User: The target is a tail assembly chaperone: MKITVTLSNSEPIEVETTNPDRVRWDMTAAKHNWPKFTDAPFLGLTFLAWAALRRTGGYDGTWEQFSETDCLDIEADDPEAGEVEPDPTQSGLRLD
The starting minibinder is: SMEEVLRYLREIAEELERRGSLSREEVRRYYRRALALAGDSARARSIVKVFFYMRFPHAYRDLQ

Here is the predicted structure of the unmutated complex.
């Protein structure tokens, strides 16, 4: 899954989160008794972005530096780039 | 709203815990419904996509 990260003082960065990043999230969240994703969705989203950037060399700061200061915004990639919503009512619309 | 989306995702997570697994068709139906609740909110859509990626990673790529 592709994530676009807006950092302070730099251009936005695209990074692909992978299974190692999900595993790291699971282990870290359990170790620290972090809230479930559905109770703290920005925590999980921000962590995945950080873990992926750390793994790929796109960011070398700590989790605290990233989550508290450097990460200004995060957006997960839409599979149908540029669409506001997937076409949930395909029978009602003939245009794609 | 974000609140409606998160409530729905919580229901999905609870159902998964009770049943242990969901069928591919159920996952697809939940995904479509969750995106419909998110509407045109980029933030809410991102949360939905990450939730399904984390909970159903092998099925997520088929949800397009």
């Amino acid at each position: 899954m592709k994530i676009t990260v807006t950092l302070s003082n730099s251009e936005p960065i695209e990074v692909e989160t992978t299974n190692p990043d999900r595993v790291r999230w699971d282990m870290t969240a359990a170790k620290h008794n972090w809230p479930k994703f559905t109770d703290a969705p920005f925590l999980g989203l921000t962590f995945l972005a950080w873990a992926a950037l750390r793994r790929t060399g796109g960011y070398d700061g700590t989790w605290e530096q990233f989550s508290e200061t450097d990460c200004l915004d995060i957006e997960a990639d839409d599979p149908e780039a540029g669409e506001v919503e997937p076409d949930p009512t395909q029978s009602g619309l003939r245009l794609d | 709203s974000m609140e409606e989306v998160l409530r729905y995702l919580r229901e999905i997570a609870e159902e998964l815990e009770r049943r242990g697994s969901l069928s591919r068709e159920e996952v697809r139906r939940y995904y479509r419904r969750a995106l419909a609740l998110a509407g045109d909110s980029a933030r809410a859509r991102s949360i939905v996509k990450v939730f399904f990626y984390m909970r159903f990673p092998h099925a997520y790529r088929d949800l397009q």

Advisor: Every structure and outcome here is a computed prediction, with no binding measurements behind it.

User: The first candidate is P57D. The binder's loop residue P57 rests against target R22. Would you keep it or drop it?

Advisor: Either way; predicted binding hardly shifts, so the starting design remains the parent, the best so far. D57 adds a salt bridge to target R22 and the binder repositions. The cost of pulling both charges away from water may offset the pairing.

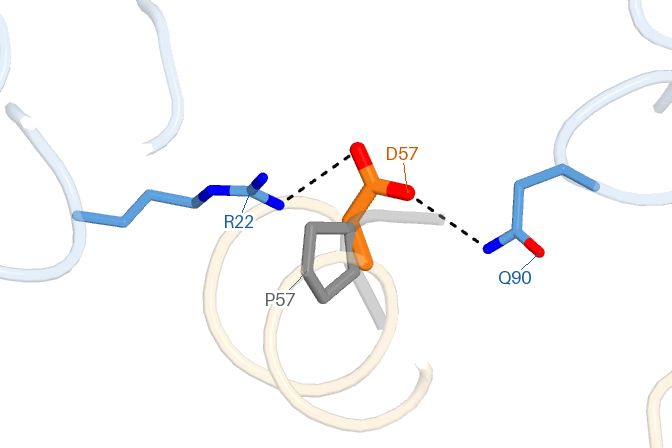
P57D near target R22 and Q90, with the old side chain gray, the new one orange and target residues blue. Dashes in these pictures mark polar contacts in a single prediction; the discussion ignores those that don't recur across predictions.

User: Binder A44, in helix 3, has no consistent target contact. Is A44W expected to keep, gain or lose binding?

Advisor: It is likely to keep about the same binding, and the parent stays. The pose adjusts and W44 lies against target P41 and F42. Extra hydrophobic contact here apparently brings no net benefit.

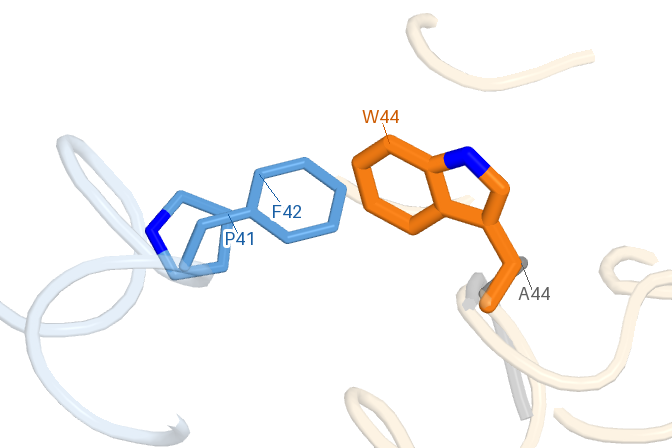
A44W with target P41 and F42.

User: In helix 1, binder R10 touches target T38, hydrogen-bonds to its backbone and forms a salt bridge with target D39. Give me a call on R10M: keep, cut, or indifferent?

Advisor: Cut; predicted binding worsens. The candidate has no reliable pose, so its contacts are unknown. Methionine may give up arginine's polar interactions without offering enough in return.

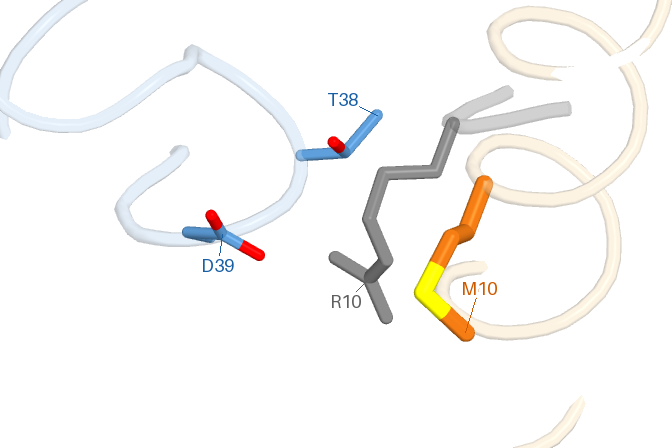
R10M with target T38 and D39.

User: R10Y+E17N replaces that same arginine along with binder E17, which pairs with target K36 from helix 1. Does it weaken or strengthen the association?

Advisor: It is predicted to weaken it, and the binder's placement is uncertain. Losing the salt bridges together may be costly in this parent, but the candidate cannot assign blame to either mutation.

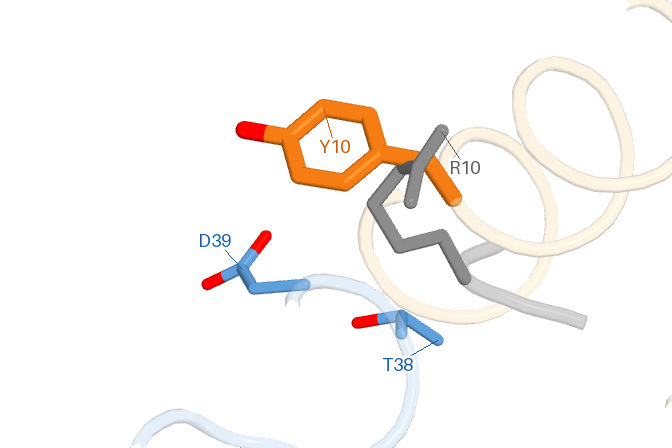
R10Y, from R10Y+E17N, with target T38 and D39.

User: Binder A36, in helix 2, makes no regular contact with the target. Would you keep A36N or drop it?

Advisor: Either way; modelled binding stays about level, and the parent retains alanine. N36 only grazes target P86, probably too lightly to matter.

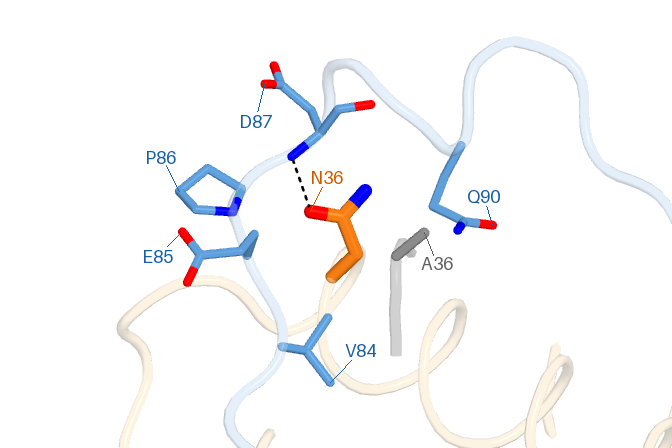
A36N beside the target stretch from V84 to D87, and Q90.

User: In helix 3, binder I47 nestles against target F37, P41 and L45, while binder K49 forms a salt bridge with target D78. Should I expect I47M+K49R to keep, gain or lose binding?

Advisor: It is likely to lose binding. No dependable pose emerges. The mutations preserve hydrophobicity and charge, so side-chain shape may matter at one or both positions.

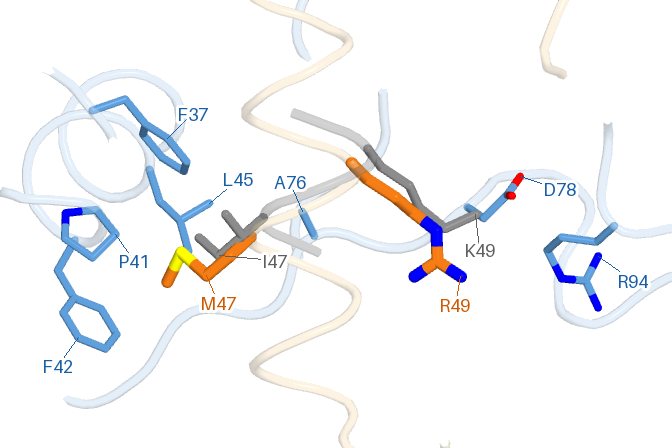
I47M+K49R with target F37, P41, F42, L45, A76 and D78.

User: Binder S46, in helix 3, touches target A76 and hydrogen-bonds to its backbone. What is the call on S46T: keep, cut, or indifferent?

Advisor: Keep; predicted binding improves, and this becomes the parent. T46 preserves the hydrogen bond and also reaches target L45 and E75. Threonine's extra methyl probably adds packing while its hydroxyl does serine's job. Elsewhere, binder K49 gains a hydrogen bond to the backbone of target A76, and binder Y53 gains one to target T17.

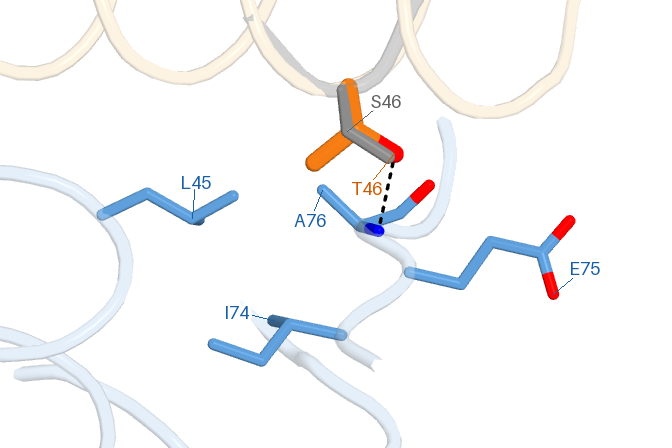
S46T with target L45, I74, E75 and A76.

User: In this parent, binder I47 sits among target F37, P41, F42 and L45. Does I47Y weaken or strengthen the association?

Advisor: It weakens it greatly in the prediction. The binder cannot be placed with confidence. A plausible reading is that this hydrophobic patch suits a compact, branched side chain and cannot accommodate a long ring with a polar tip.

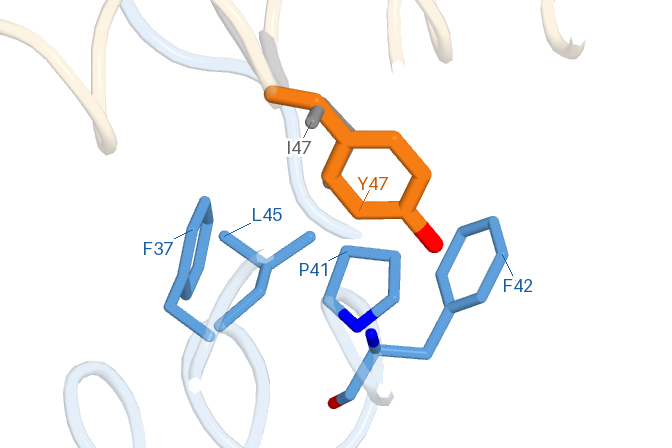
I47Y laid onto the parent's pose, with target F37, P41, F42 and L45.

User: H58K+Y60Q alters the binder's closing loop, where H58 has no stable target contact and Y60 leans on target M1. Keep it or drop it?

Advisor: Either way; computed binding is about the same, so the parent stands. The pose moves, and neither new residue holds a contact with the target. The tyrosine's contact with target M1 therefore seems dispensable.

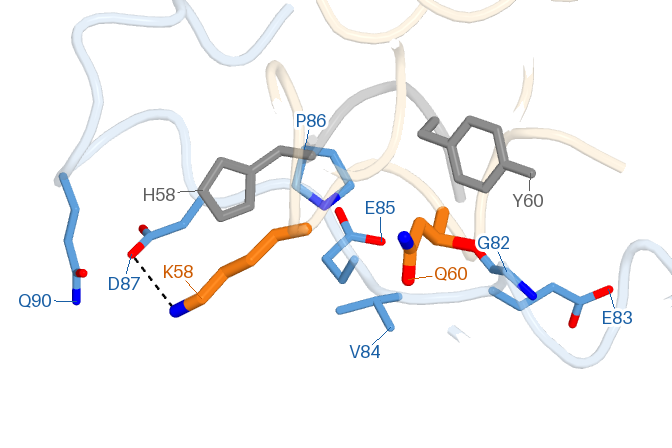
H58K+Y60Q with the target stretch from G82 to D87, and Q90.

User: I47K+K49F changes the binder's isoleucine in the hydrophobic patch and its lysine, which now lies along target A76, D77 and D78. Is it expected to keep, gain or lose binding?

Advisor: It is likely to lose a great deal, and there is no trustworthy pose. Burying a charge at binder position 47 is a probable cause. Phenylalanine also cannot reproduce the lysine's salt bridge or hydrogen bond, and the two effects are not separated.

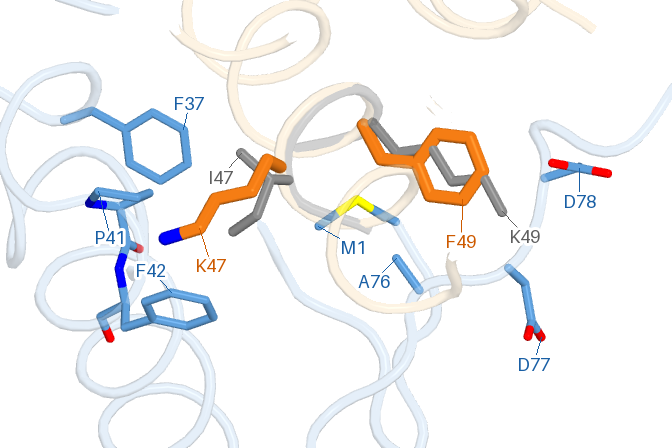
I47K+K49F laid onto the parent's pose, with target F37, P41, F42, A76, D77 and D78.

User: Binder T46 touches target L45, E75 and A76 and hydrogen-bonds to the A76 backbone. Your call on T46V: keep, cut, or indifferent?

Advisor: Cut; modelled binding worsens, with no clear placement of the binder. Valine has nearly threonine's shape but lacks its hydroxyl. Since serine and threonine both make the hydrogen bond, that bond probably matters alongside the packing.

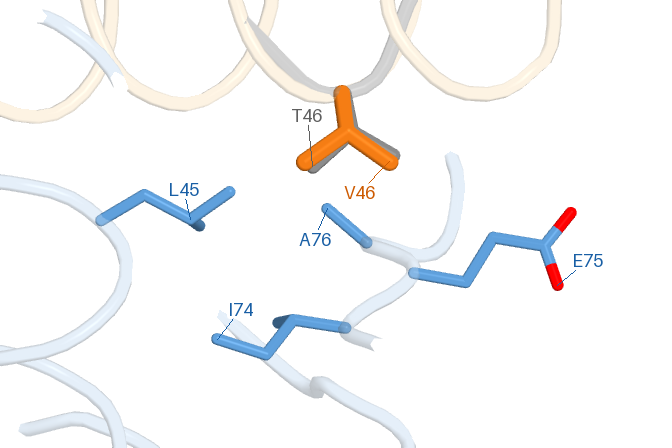
T46V laid onto the parent's pose, with target L45, I74, E75 and A76.

User: Binder V50, in helix 3, presses against target M1 and F37. Does V50W weaken or strengthen the association?

Advisor: It is expected to weaken it. The pose is too uncertain to read, but tryptophan may be too bulky to let the helix sit close to the target.

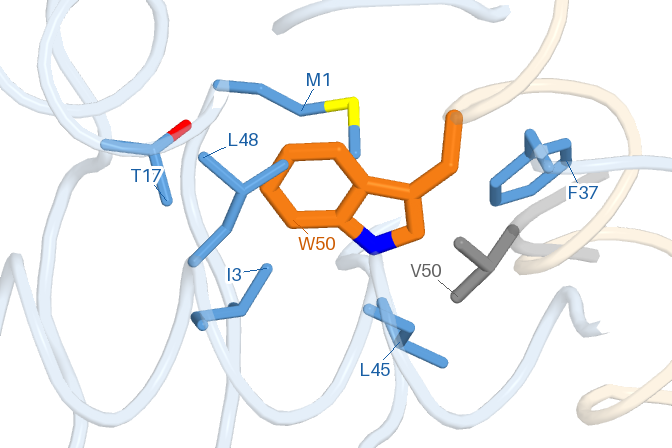
V50W with target M1, I3, T17, F37, L45 and L48.

User: Binder E17 has no lasting target contact in this parent, while binder K49 bonds to target D78 and the backbone of target A76. Would you keep E17R+K49I or drop it?

Advisor: Either way; predicted binding barely moves, and neither mutation is carried forward. In a shifted pose, R17 sits near the like charge of target K36, and I49 touches target M1, A76 and D78. Binder Y31 gains a hydrogen bond to target D78 and contact with P79 and E80, while binder P57 leaves target R22. Gains and losses may cancel, which suggests the lysine is replaceable.

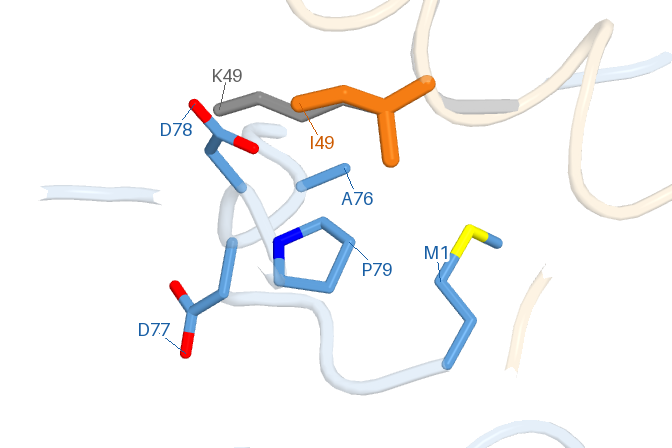
K49I, from E17R+K49I, with target M1, A76, D77, D78 and P79.

User: Binder L9, in helix 1, just brushes target T38. Is L9W expected to keep, gain or lose binding?

Advisor: It is likely to lose binding, and no convincing pose results. So faint a contact does not explain the loss, though the large ring might crowd the interface or the binder's own helices.

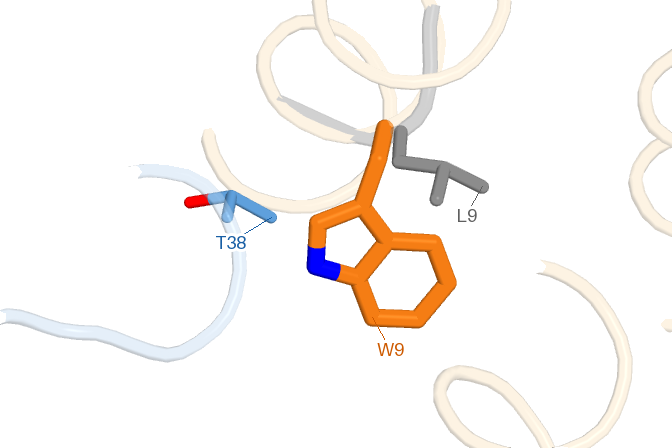
L9W laid onto the parent's pose, with target T38.

User: In helix 3, binder R43 rests on target F42. Binder Y53 touches target M1, T17 and R22, with hydrogen bonds to T17, T18 and R22. Give me a call on R43M+Y53W: keep, cut, or indifferent?

Advisor: Keep; predicted binding improves greatly, making this the new parent. M43 covers target F42 and L45. W53 contacts target M1, T17, T18, R22 and L48, and its backbone hydrogen-bonds to R22. Meanwhile, binder I47 loses touch with target L45, and binder P57 with target R22. Methionine plausibly suits the nonpolar patch better than a charge does, and the broader ring may fill its site more fully, but neither mutation can be credited alone.

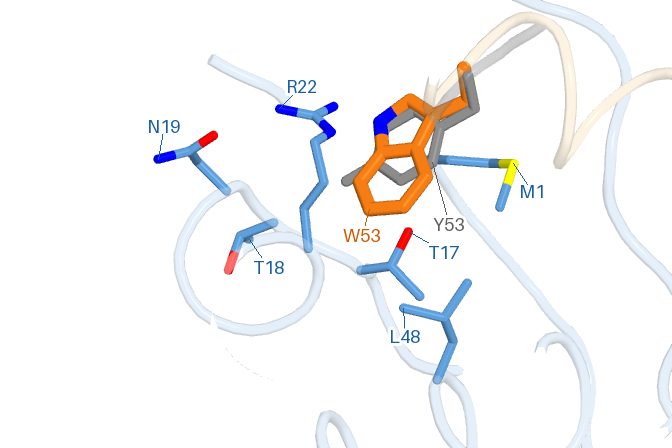
Y53W, from R43M+Y53W, with target M1, T17, T18, N19, R22 and L48.

User: Binder R10 still bonds to target D39 and the backbone of target T38. Does R10Y alone weaken or strengthen this parent's association?

Advisor: It strengthens it in the prediction, and the candidate becomes the parent. Y10 lies against target T38 without arginine's polar bonds. The pose shifts, bringing binder Y8 against target L93 and L95, and binder E11 against L95, so the benefit may be partly indirect. The earlier loss with R10Y+E17N could reflect either E17N or the different parent.

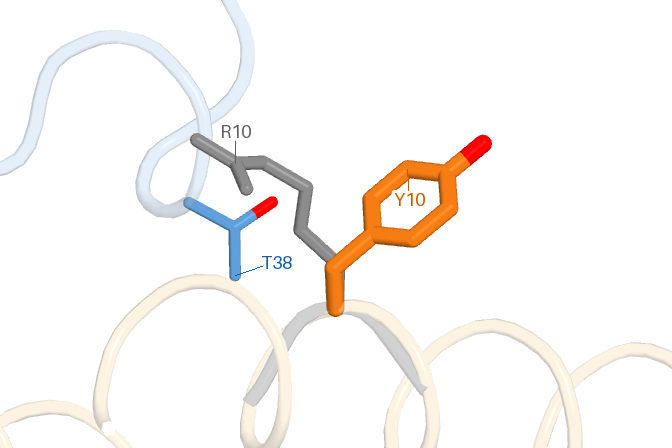
R10Y with target T38.

User: Binder V50 still meets target M1 and F37. Would you keep V50A or drop it?

Advisor: Either way; expected binding is essentially unchanged, and valine stays. A50 reaches the same target residues. Taken with V50W, this suggests the position tolerates a smaller side chain more readily than a much larger one.

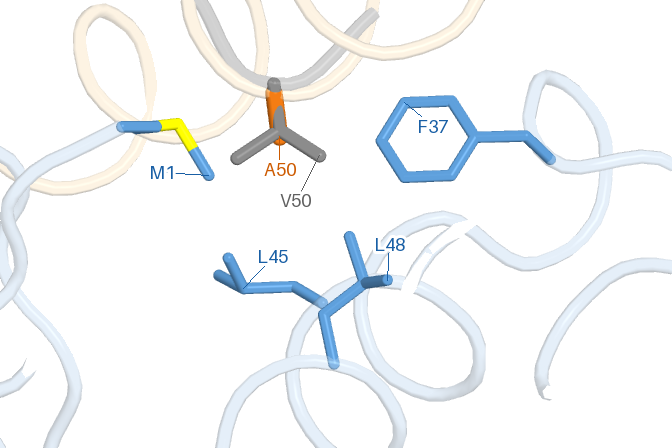
V50A with target M1, F37, L45 and L48.

User: Which design is best overall, and what does this target want from a binder?

Advisor: The best carries R10Y+R43M+S46T+Y53W and is predicted to bind far better than the start, with a confidently modelled interface. Its sequence is: SMEEVLRYLYEIAEELERRGSLSREEVRRYYRRALALAGDSAMARTIVKVFFWMRFPHAYRDLQ

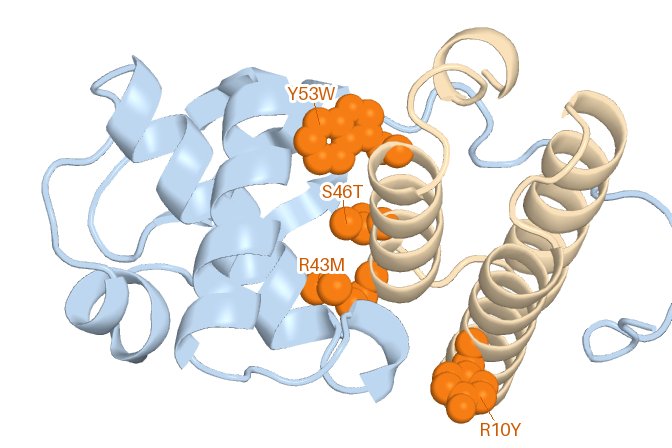
The final complex, with the target pale blue, the binder pale orange and side chains that differ from the start as orange spheres.

The predictions favor a binder whose helix 3 lays well-fitted hydrophobic side chains across target F37, P41, F42, L45 and L48. On the binder, that means isoleucine at 47 and a small residue, valine or alanine, at 50, with the unvaried F51 and M54 alongside. Methionine at 43 and tryptophan at 53 are favored as a pair. Position 46 does best with threonine, which combines packing with a hydrogen bond to the backbone of target A76. With those in place, tyrosine is preferred at binder position 10, against target T38, in a pose where helix 1 also meets target L93 and L95.

The predictions disfavor tryptophan at binder positions 9 and 50, tyrosine at 47, loss of the hydroxyl at 46 and, in the starting design, methionine at 10. A charge at 47 is probably also worth avoiding, though it appears only in a double mutation. The changes tried at 36, at 44 and in the closing loop bring no predicted gain, even where they add a salt bridge or hydrophobic contact.